User: What surface does my binder cover on its target, a thioredoxin from Betaproteobacteria?

Target: MSISPQLSPTQPAIQGVVACLCAGWCTTCEAFRPAFAALAQAHPEWRFVWVDIEDHADALETAPGGAPDIDNFPTLLLSQPGGQGFWGTILPQAPLVERLLRQGEQGRLPRLTQAGLAEVVTALAESPDCQP

Starting 94-residue minibinder: NNNISEEELRARLLAIIKKLRDPGGISEAELRARLLEIAKAGAQNFNKIASEVGEEYIKEVAGEMSPARQEALRQRIFDMKQMVQKIKRALAAQ

Modelled complex:
């Protein structure tokens, strides 16, 4: 099986959503974005979302309790249909994201308490400027 | 209503941002106290105005600051905006 043939662009991501939350002025984030995009191409079983939290502040505020409190960038959100996931600041390194994806695929991620935020971020995946 | 004017808000924000520019220029406790006063004064459009004042200031002093220091100041302005939102939510819960 080649690395390309699995899912068409219209098929749902069966594992879940992985989102990188950043600000447009953050140079660490902008440097990481190409690697995040490469991960998206390599892992079509996950829906990758790029969220500029200032550009999308109004949408994020609709989450229960308001927009999330973010201490540092990048912050990563993983959300799986069963309610498992990850929320936290990460080092901007593709292997660390891949480790989290593998843990999710193995059923080893803890329960995600940010389920409402995850719904808002999943809806943002429809936005053209939120593509990885 | 006795809301703080946009002009007064801009002046207070500029004063704070100048202090945020330097490490240790304002303590966390003093920053929170000033932001609490602004929130209690009914500040409108805080995030938008804070971003505008911040970028105007950074443009004015760009020749005096490295790009890394400019980004650090943007981070601290972002932190300030989150702090005010938390303060406003806490006040609304009373």
């Amino acid at each position: 099986m080649s690395i390309s043939p699995q899912l068409s662009p219209t098929q749902p991501a069966i594992q879940g959503v992985v989102a990188c939350l950043c600000a447009g002025w953050c140079t660490t984030c902008e440097a990481f974005r190409p690697a995040f995009a490469a991960l998206a191409q390599a892992h079509p079983e996950w829906r990758f979302v790029w969220v500029d939290i200032e550009d999308h502040a109004d949408a994020l505020e609709t989450a229960p309790g308001g927009a999330p409190d973010i201490d540092n960038f990048p912050t990563l959100l993983l959300s799986q249909p069963g309610g498992q996931g990850f929320w936290g600041t990460i080092l901007p390194q593709a292997p660390l994201v891949e480790r989290l994806l593998r843990q999710g695929e193995q059923g080893r991620l803890p329960r995600l308490t940010q389920a409402g935020l995850a719904e808002v971020v999943t809806a943002l995946a429809e936005s053209p400027d939120c593509q990885p | 209503n006795n809301n703080i004017s946009e002009e007064e808000l801009r002046a207070r924000l500029l004063a704070i941002i100048k202090k945020l520019r330097d490490p240790g220029g304002i303590s966390e406790a003093e920053l929170r106290a000033r932001l609490l006063e602004i929130a209690k004064a009914g500040a409108q459009n805080f995030n938008k105005i804070a971003s505008e004042v911040g970028e105007e200031y950074i443009k004015e002093v760009a020749g005096e600051m490295s790009p890394a220091r400019q980004e650090a100041l943007r981070q601290r302005i972002f932190d300030m905006k989150q702090m005010v939102q938390k303060i406003k939510r806490a006040l609304a819960a009373q």

Reply: It covers the target's Trp25, Cys26 and Thr27, the hydrophobic Ile53, Ile70 and Phe73, and the acidic Glu54, Glu61 and Asp69, all through the binder's fourth helix. Every structure and binding change discussed here is computed, with nothing measured in the lab. Each step mutates the template, meaning the best binder so far.

User: By your best estimate, does Glu71Asp with Arg74His and Arg89Asp strengthen, weaken or preserve binding?

Reply: It greatly weakens predicted binding, so the template stays. Originally, binder Glu71 hydrogen-bonds to target Thr27, Arg74 rests against target Trp25, and Arg89 forms a salt bridge with target Glu61. The variant cannot be placed reliably. Shorter reach and charge repulsion are plausible causes, but their effects are not separated.

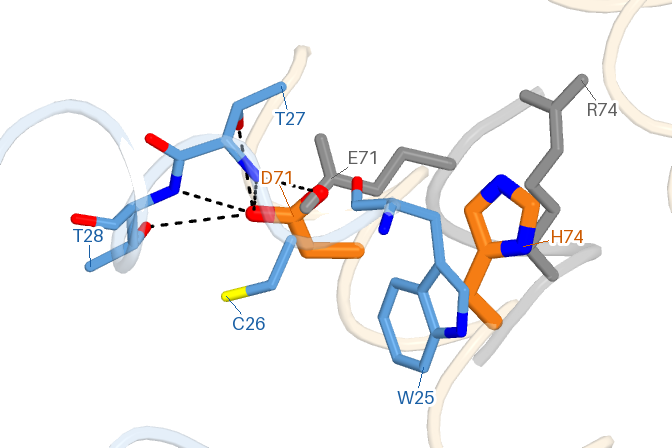
Glu71Asp and Arg74His near target Trp25 and Thr27, with old side chains gray, new ones orange and target residues blue. In every panel, a dashed line is a polar contact in that particular model; a bond that most other predictions lack is treated as absent in the text.

User: Is binding worse or better with Asp79Phe?

Reply: Better, as predicted, and this becomes the template. The aspartate only grazes target Asp71, whereas phenylalanine lies against it, and binder Gln82 gains a hydrogen bond to target Asp69. Removing a negative charge beside an acid probably helps, as may the added contact.

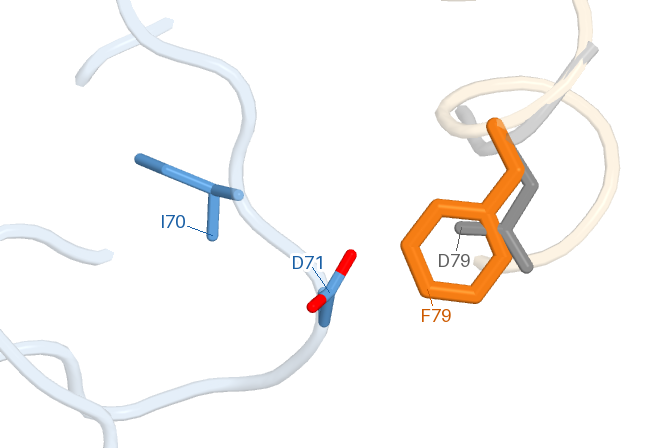
Asp79Phe beside target Ile70 and Asp71.

User: Tell me plainly whether Glu7Ala helps or harms binding.

Reply: Neither, really, in the prediction, so the template stands. Neither side chain at this first-helix position holds a contact with the target. Binder Gln82 loses its bond to target Asp69, suggesting that bond matters little.

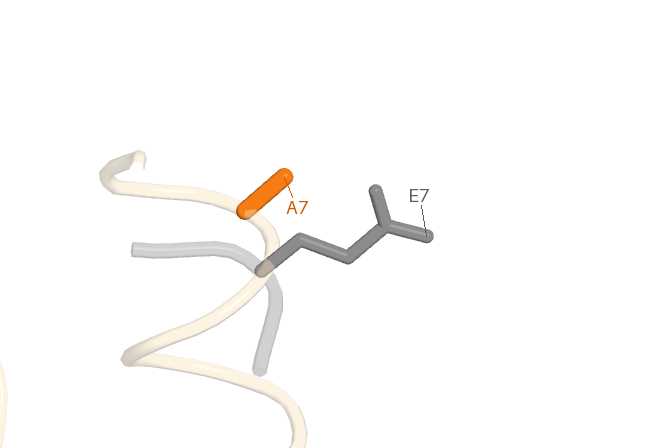
Glu7Ala, with no target residue close enough to draw.

User: Does Gln75Tyr with Phe78Trp make the association less stable?

Reply: Yes, the modelled association is less stable, and both are dropped. Tyrosine keeps glutamine's contacts with target Trp25 and Asn72 and adds Phe73. Tryptophan trades contact with target Glu54 for a hydrogen bond to the target's Ile70 backbone. Elsewhere, contacts with target Cys26 and Asp69 are lost, so the larger rings may shift the helix.

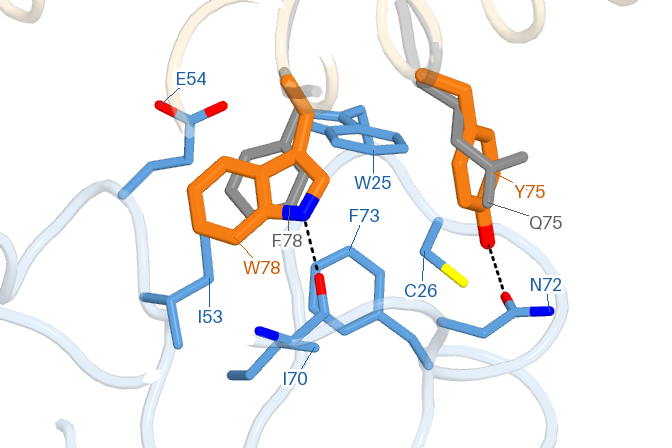
Gln75Tyr and Phe78Trp among target Trp25, Ile53, Ile70 and Phe73.

User: Is the Glu71Lys, Gln82Lys and Arg89Met variant expected to keep, gain or lose binding?

Reply: It is expected to lose binding heavily, and is set aside. No dependable complex emerges. In the template, these positions bond to the target's Thr27, Asp69, Ile70 and Glu61. Lysine cannot accept hydrogen bonds and methionine cannot form a salt bridge, so several losses may combine.

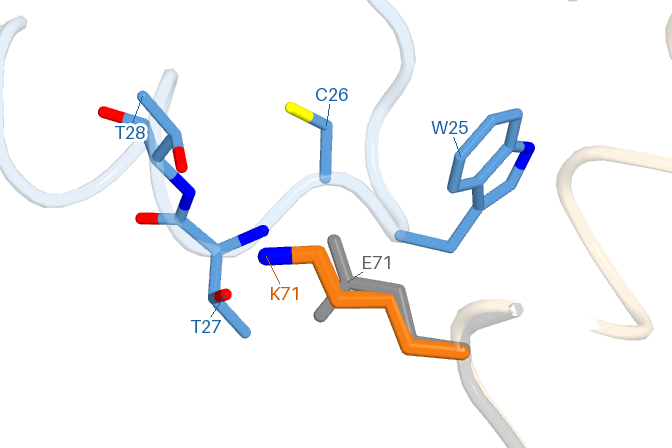
Glu71Lys near target Trp25 and Thr27, with the variant laid onto the earlier design's pose.

User: Would you estimate that Glu71Ala alone strengthens, weakens or preserves binding?

Reply: It weakens it greatly, by this prediction, so the glutamate stays. Binder Glu71 nestles against target Trp25, Cys26 and Thr27, hydrogen-bonding to both the backbone and side chain of Thr27. Alanine cannot make those bonds, and the binder no longer docks convincingly. This isolated change suggests that the glutamate is an anchor.

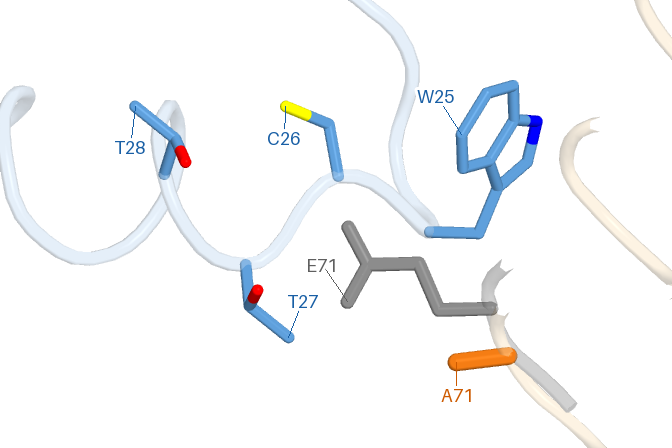
Glu71Ala beside target Trp25, Cys26 and Thr27.

User: Is binding worse or better with Gln75Met and Phe78Leu?

Reply: Predicted binding is better, and both join the template. Methionine gives up glutamine's hydrogen bond to target Asn72 but keeps target Trp25 and reaches target Asp71 and Phe73. Leucine retains the ring's contacts with target Trp25, Ile53 and Phe73, though not Glu54. Aliphatic side chains may fit this hydrophobic patch more easily than large rings, but the credit belongs to the pair.

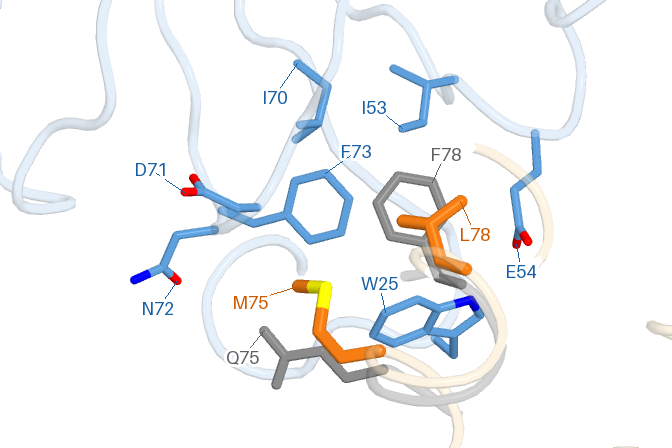
Gln75Met and Phe78Leu among target Trp25, Ile53, Asp71 and Phe73.

User: Plainly, do Arg74Leu, Gln82Met and Gln85Trp help or harm?

Reply: They severely harm predicted binding and are discarded. In the template, binder Arg74 touches target Trp25, Gln82 bonds to the target's Ile70 backbone, and Gln85 brushes target Glu61. The variant's placement is uncertain, perhaps because methionine cannot supply that bond or tryptophan crowds the acidic surface.

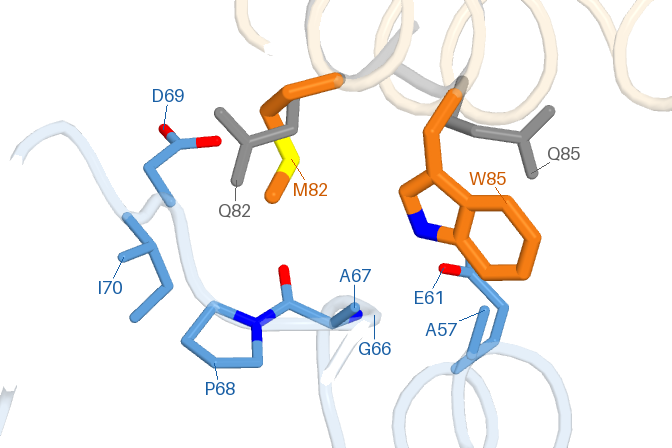
Gln82Met and Gln85Trp near target Glu61, Asp69 and Ile70, with the variant laid onto the earlier design's pose.

User: Do Glu71Thr, Met75Lys and Lys81Thr make the association less stable?

Reply: Yes, far less stable as modelled, so the template is unchanged. No trustworthy arrangement appears. The mutations remove the glutamate that holds target Thr27, put a charge where methionine meets target Trp25 and Phe73, and remove the salt bridge to target Glu54. Any of these could contribute.

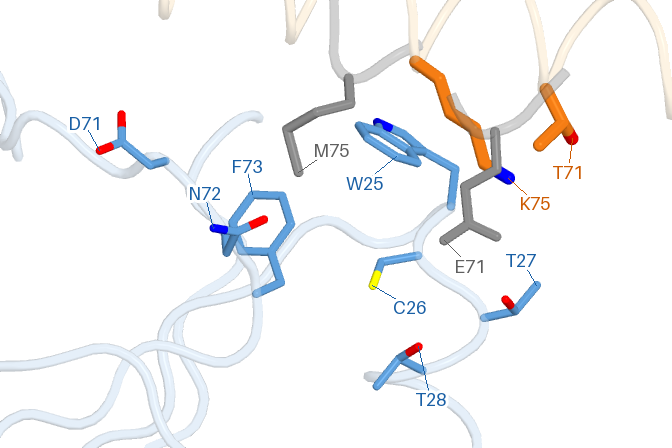
Glu71Thr and Met75Lys near target Trp25, Thr27 and Phe73.

User: Should I expect Met83Arg to keep, gain or lose binding?

Reply: It is expected to gain binding, and is carried forward. Neither residue contacts the target consistently, and binder Met75 loses touch with target Asp71, so the contacts do not explain the gain. Extra positive charge may suit this acidic site from a distance.

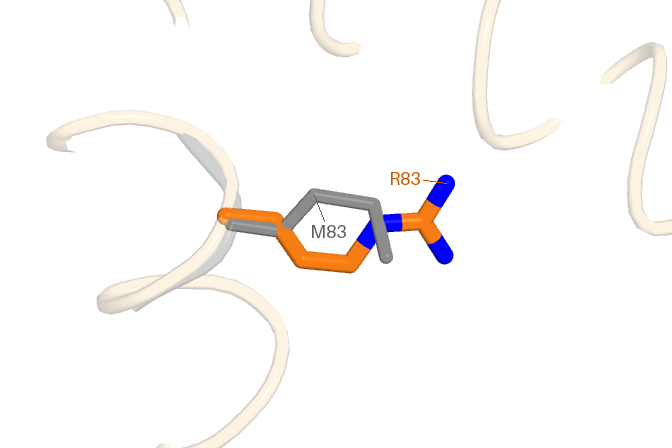
Met83Arg, with no target residue near enough to show.

User: What is your estimate for Leu78Phe, Gln82Lys and Gln85Ala: strengthened, weakened or preserved binding?

Reply: Greatly weakened, by this prediction, and none is kept. The binder finds no convincing position. Phenylalanine at 78 fits in earlier templates, and binder Gln85 only skims target Glu61. Suspicion therefore falls on replacing binder Gln82, which bonds to the target's Ile70 backbone, though that mutation is not isolated.

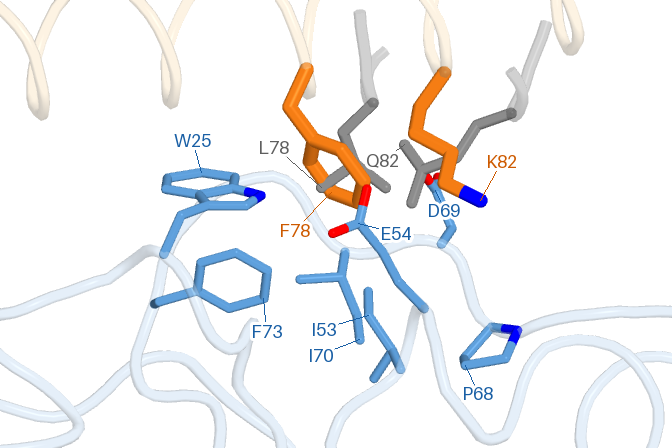
Leu78Phe and Gln82Lys near target Trp25, Ile53, Asp69 and Ile70.

User: Is binding worse or better with Asp22Asn and Val84Phe?

Reply: Neither; computed binding is about the same, and the template stays. Binder position 22 lies in a loop and 84 in the fourth helix, and neither engages the target steadily before or after. Binder Arg89 adds a hydrogen bond to the target's Glu61 backbone without evident benefit.

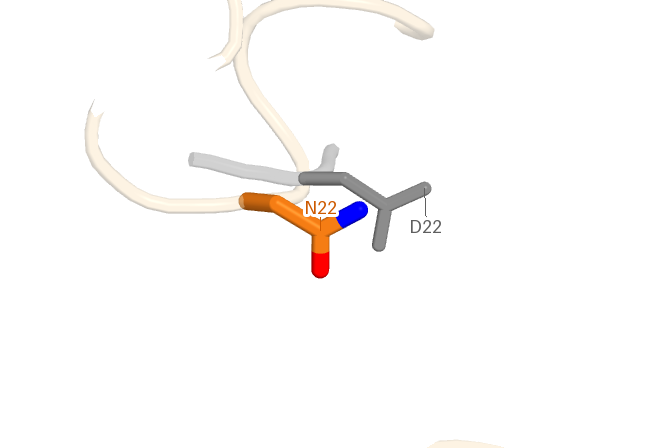
Asp22Asn, with no target residue within drawing range.

User: Tell me whether Asn47Asp, Phe79Leu and Gln85Ser help or harm.

Reply: Neither, really, as modelled, so they are left out. Binder position 47, in the third helix, loses its faint touch on target Ala57, and serine grazes target Glu61 as glutamine does. Leucine maintains the contact with target Asp71, suggesting that binder position 79 need not be aromatic.

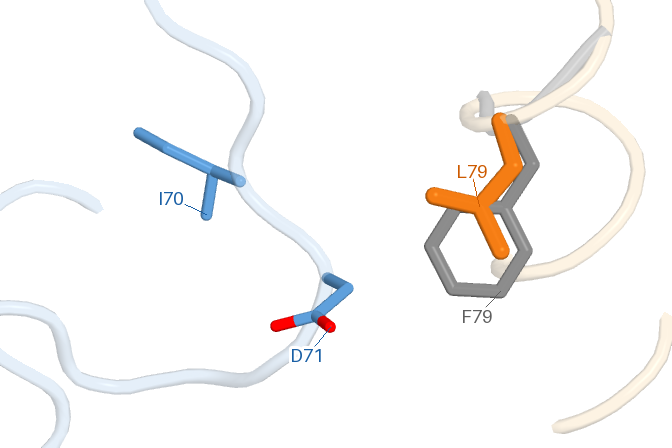
Phe79Leu beside target Ile70 and Asp71.

User: Do Glu71Trp, Phe79Tyr and Lys81Arg destabilize the association?

Reply: Yes, the predicted association is far less stable, and the template holds. The binder sits differently: tryptophan lies by target Ile53, Ala57 and Pro68 rather than Thr27, tyrosine meets target Trp25 and Cys26 rather than Asp71, and arginine lacks lysine's salt bridge to target Glu54. Losing the glutamate anchor may allow this rearrangement.

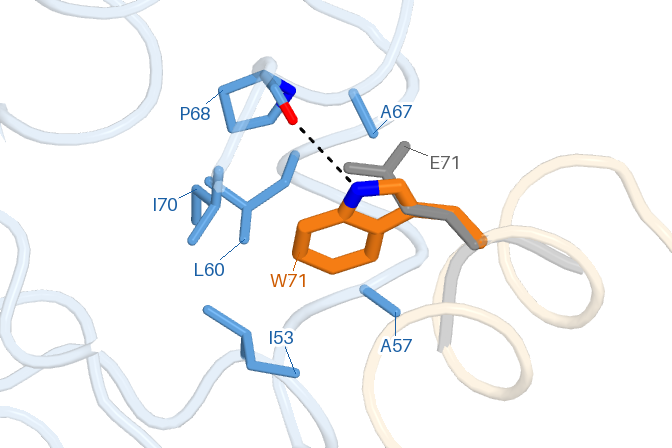
Glu71Trp among target Ile53, Ala57, Pro68 and Ile70, with the old binder laid onto the new pose.

User: Is the Lys19Leu, Asn47Asp and Gln85Arg variant likely to keep, gain or lose binding?

Reply: It is expected to gain binding, and all three enter the template. Where glutamine hardly reaches target Glu61, arginine lies against target Ala57 and forms salt bridges with target Asp58 and Glu61. Binder Leu78 also picks up target Glu54. Binder position 19 still has no lasting contact and 47 only a marginal one, so the long, positive arginine is the likeliest contributor, though untested alone.

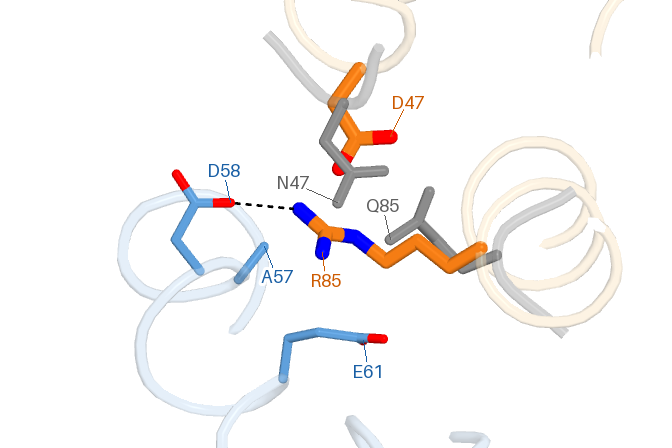
Gln85Arg and Asn47Asp near target Ala57, Asp58 and Glu61.

User: Do you estimate that Arg74Ile, Phe79Ala and Lys86Arg strengthen, weaken or preserve binding?

Reply: They sharply weaken predicted binding and are not adopted. In the template, these positions meet target Trp25, Asp71 and Asp69 respectively, while the variant has no reliable placement. Arginine preserves lysine's charge, so the shorter side chains at 74 and 79 may matter more, but the cause is unresolved.

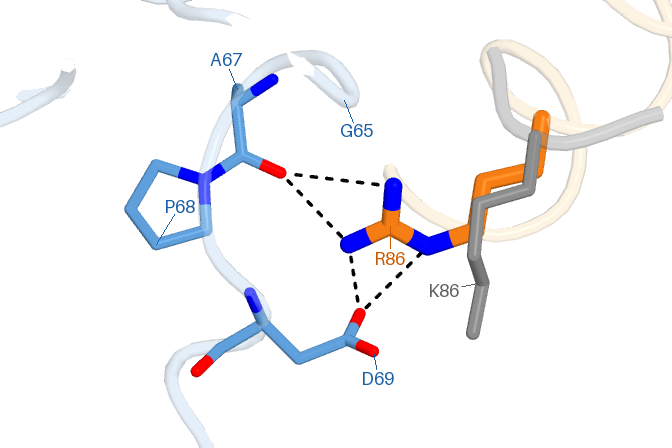
Lys86Arg near target Pro68 and Asp69.

User: Which design is best overall?

Reply: The current template, whose predicted binding is far better than the starting design's, with a confidently modelled interface. It carries Lys19Leu, Asn47Asp, Gln75Met, Phe78Leu, Asp79Phe, Met83Arg and Gln85Arg.

Final sequence: NNNISEEELRARLLAIIKLLRDPGGISEAELRARLLEIAKAGAQNFDKIASEVGEEYIKEVAGEMSPARQEALRMRILFMKQRVRKIKRALAAQ

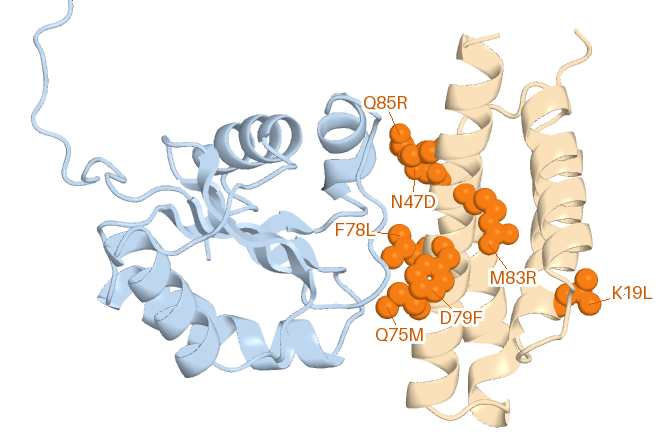
The whole final complex, with the target pale blue, the binder pale orange and side chains that differ from the start as orange spheres.

User: What does this target want from a binder?

Reply: The predictions favor a helix that combines hydrogen bonds, hydrophobic contact and positive charge. They favor glutamate at binder position 71 to hold target Thr27 and, less certainly, glutamine at 82 for the target's Ile70 backbone. Between these, methionine at 75 and leucine at 78 together suit the patch around target Trp25 and Phe73, with binder Arg74 also against that tryptophan. At binder position 79, phenylalanine, or probably leucine, is preferred to an acid facing target Asp71.

For the target's acids, the favored design pairs binder Lys81 with Glu54, Arg85 with Asp58 and Glu61, Lys86 with Asp69, and Arg89 with Glu61. Binder Arg83 is favored even without steady contact.

The predictions argue against removing binder Glu71 or placing larger aromatics at both 75 and 78. Replacing binder Arg74, Lys81, Gln82, Lys86 or Arg89 also looks risky, although that evidence comes only from combined mutations.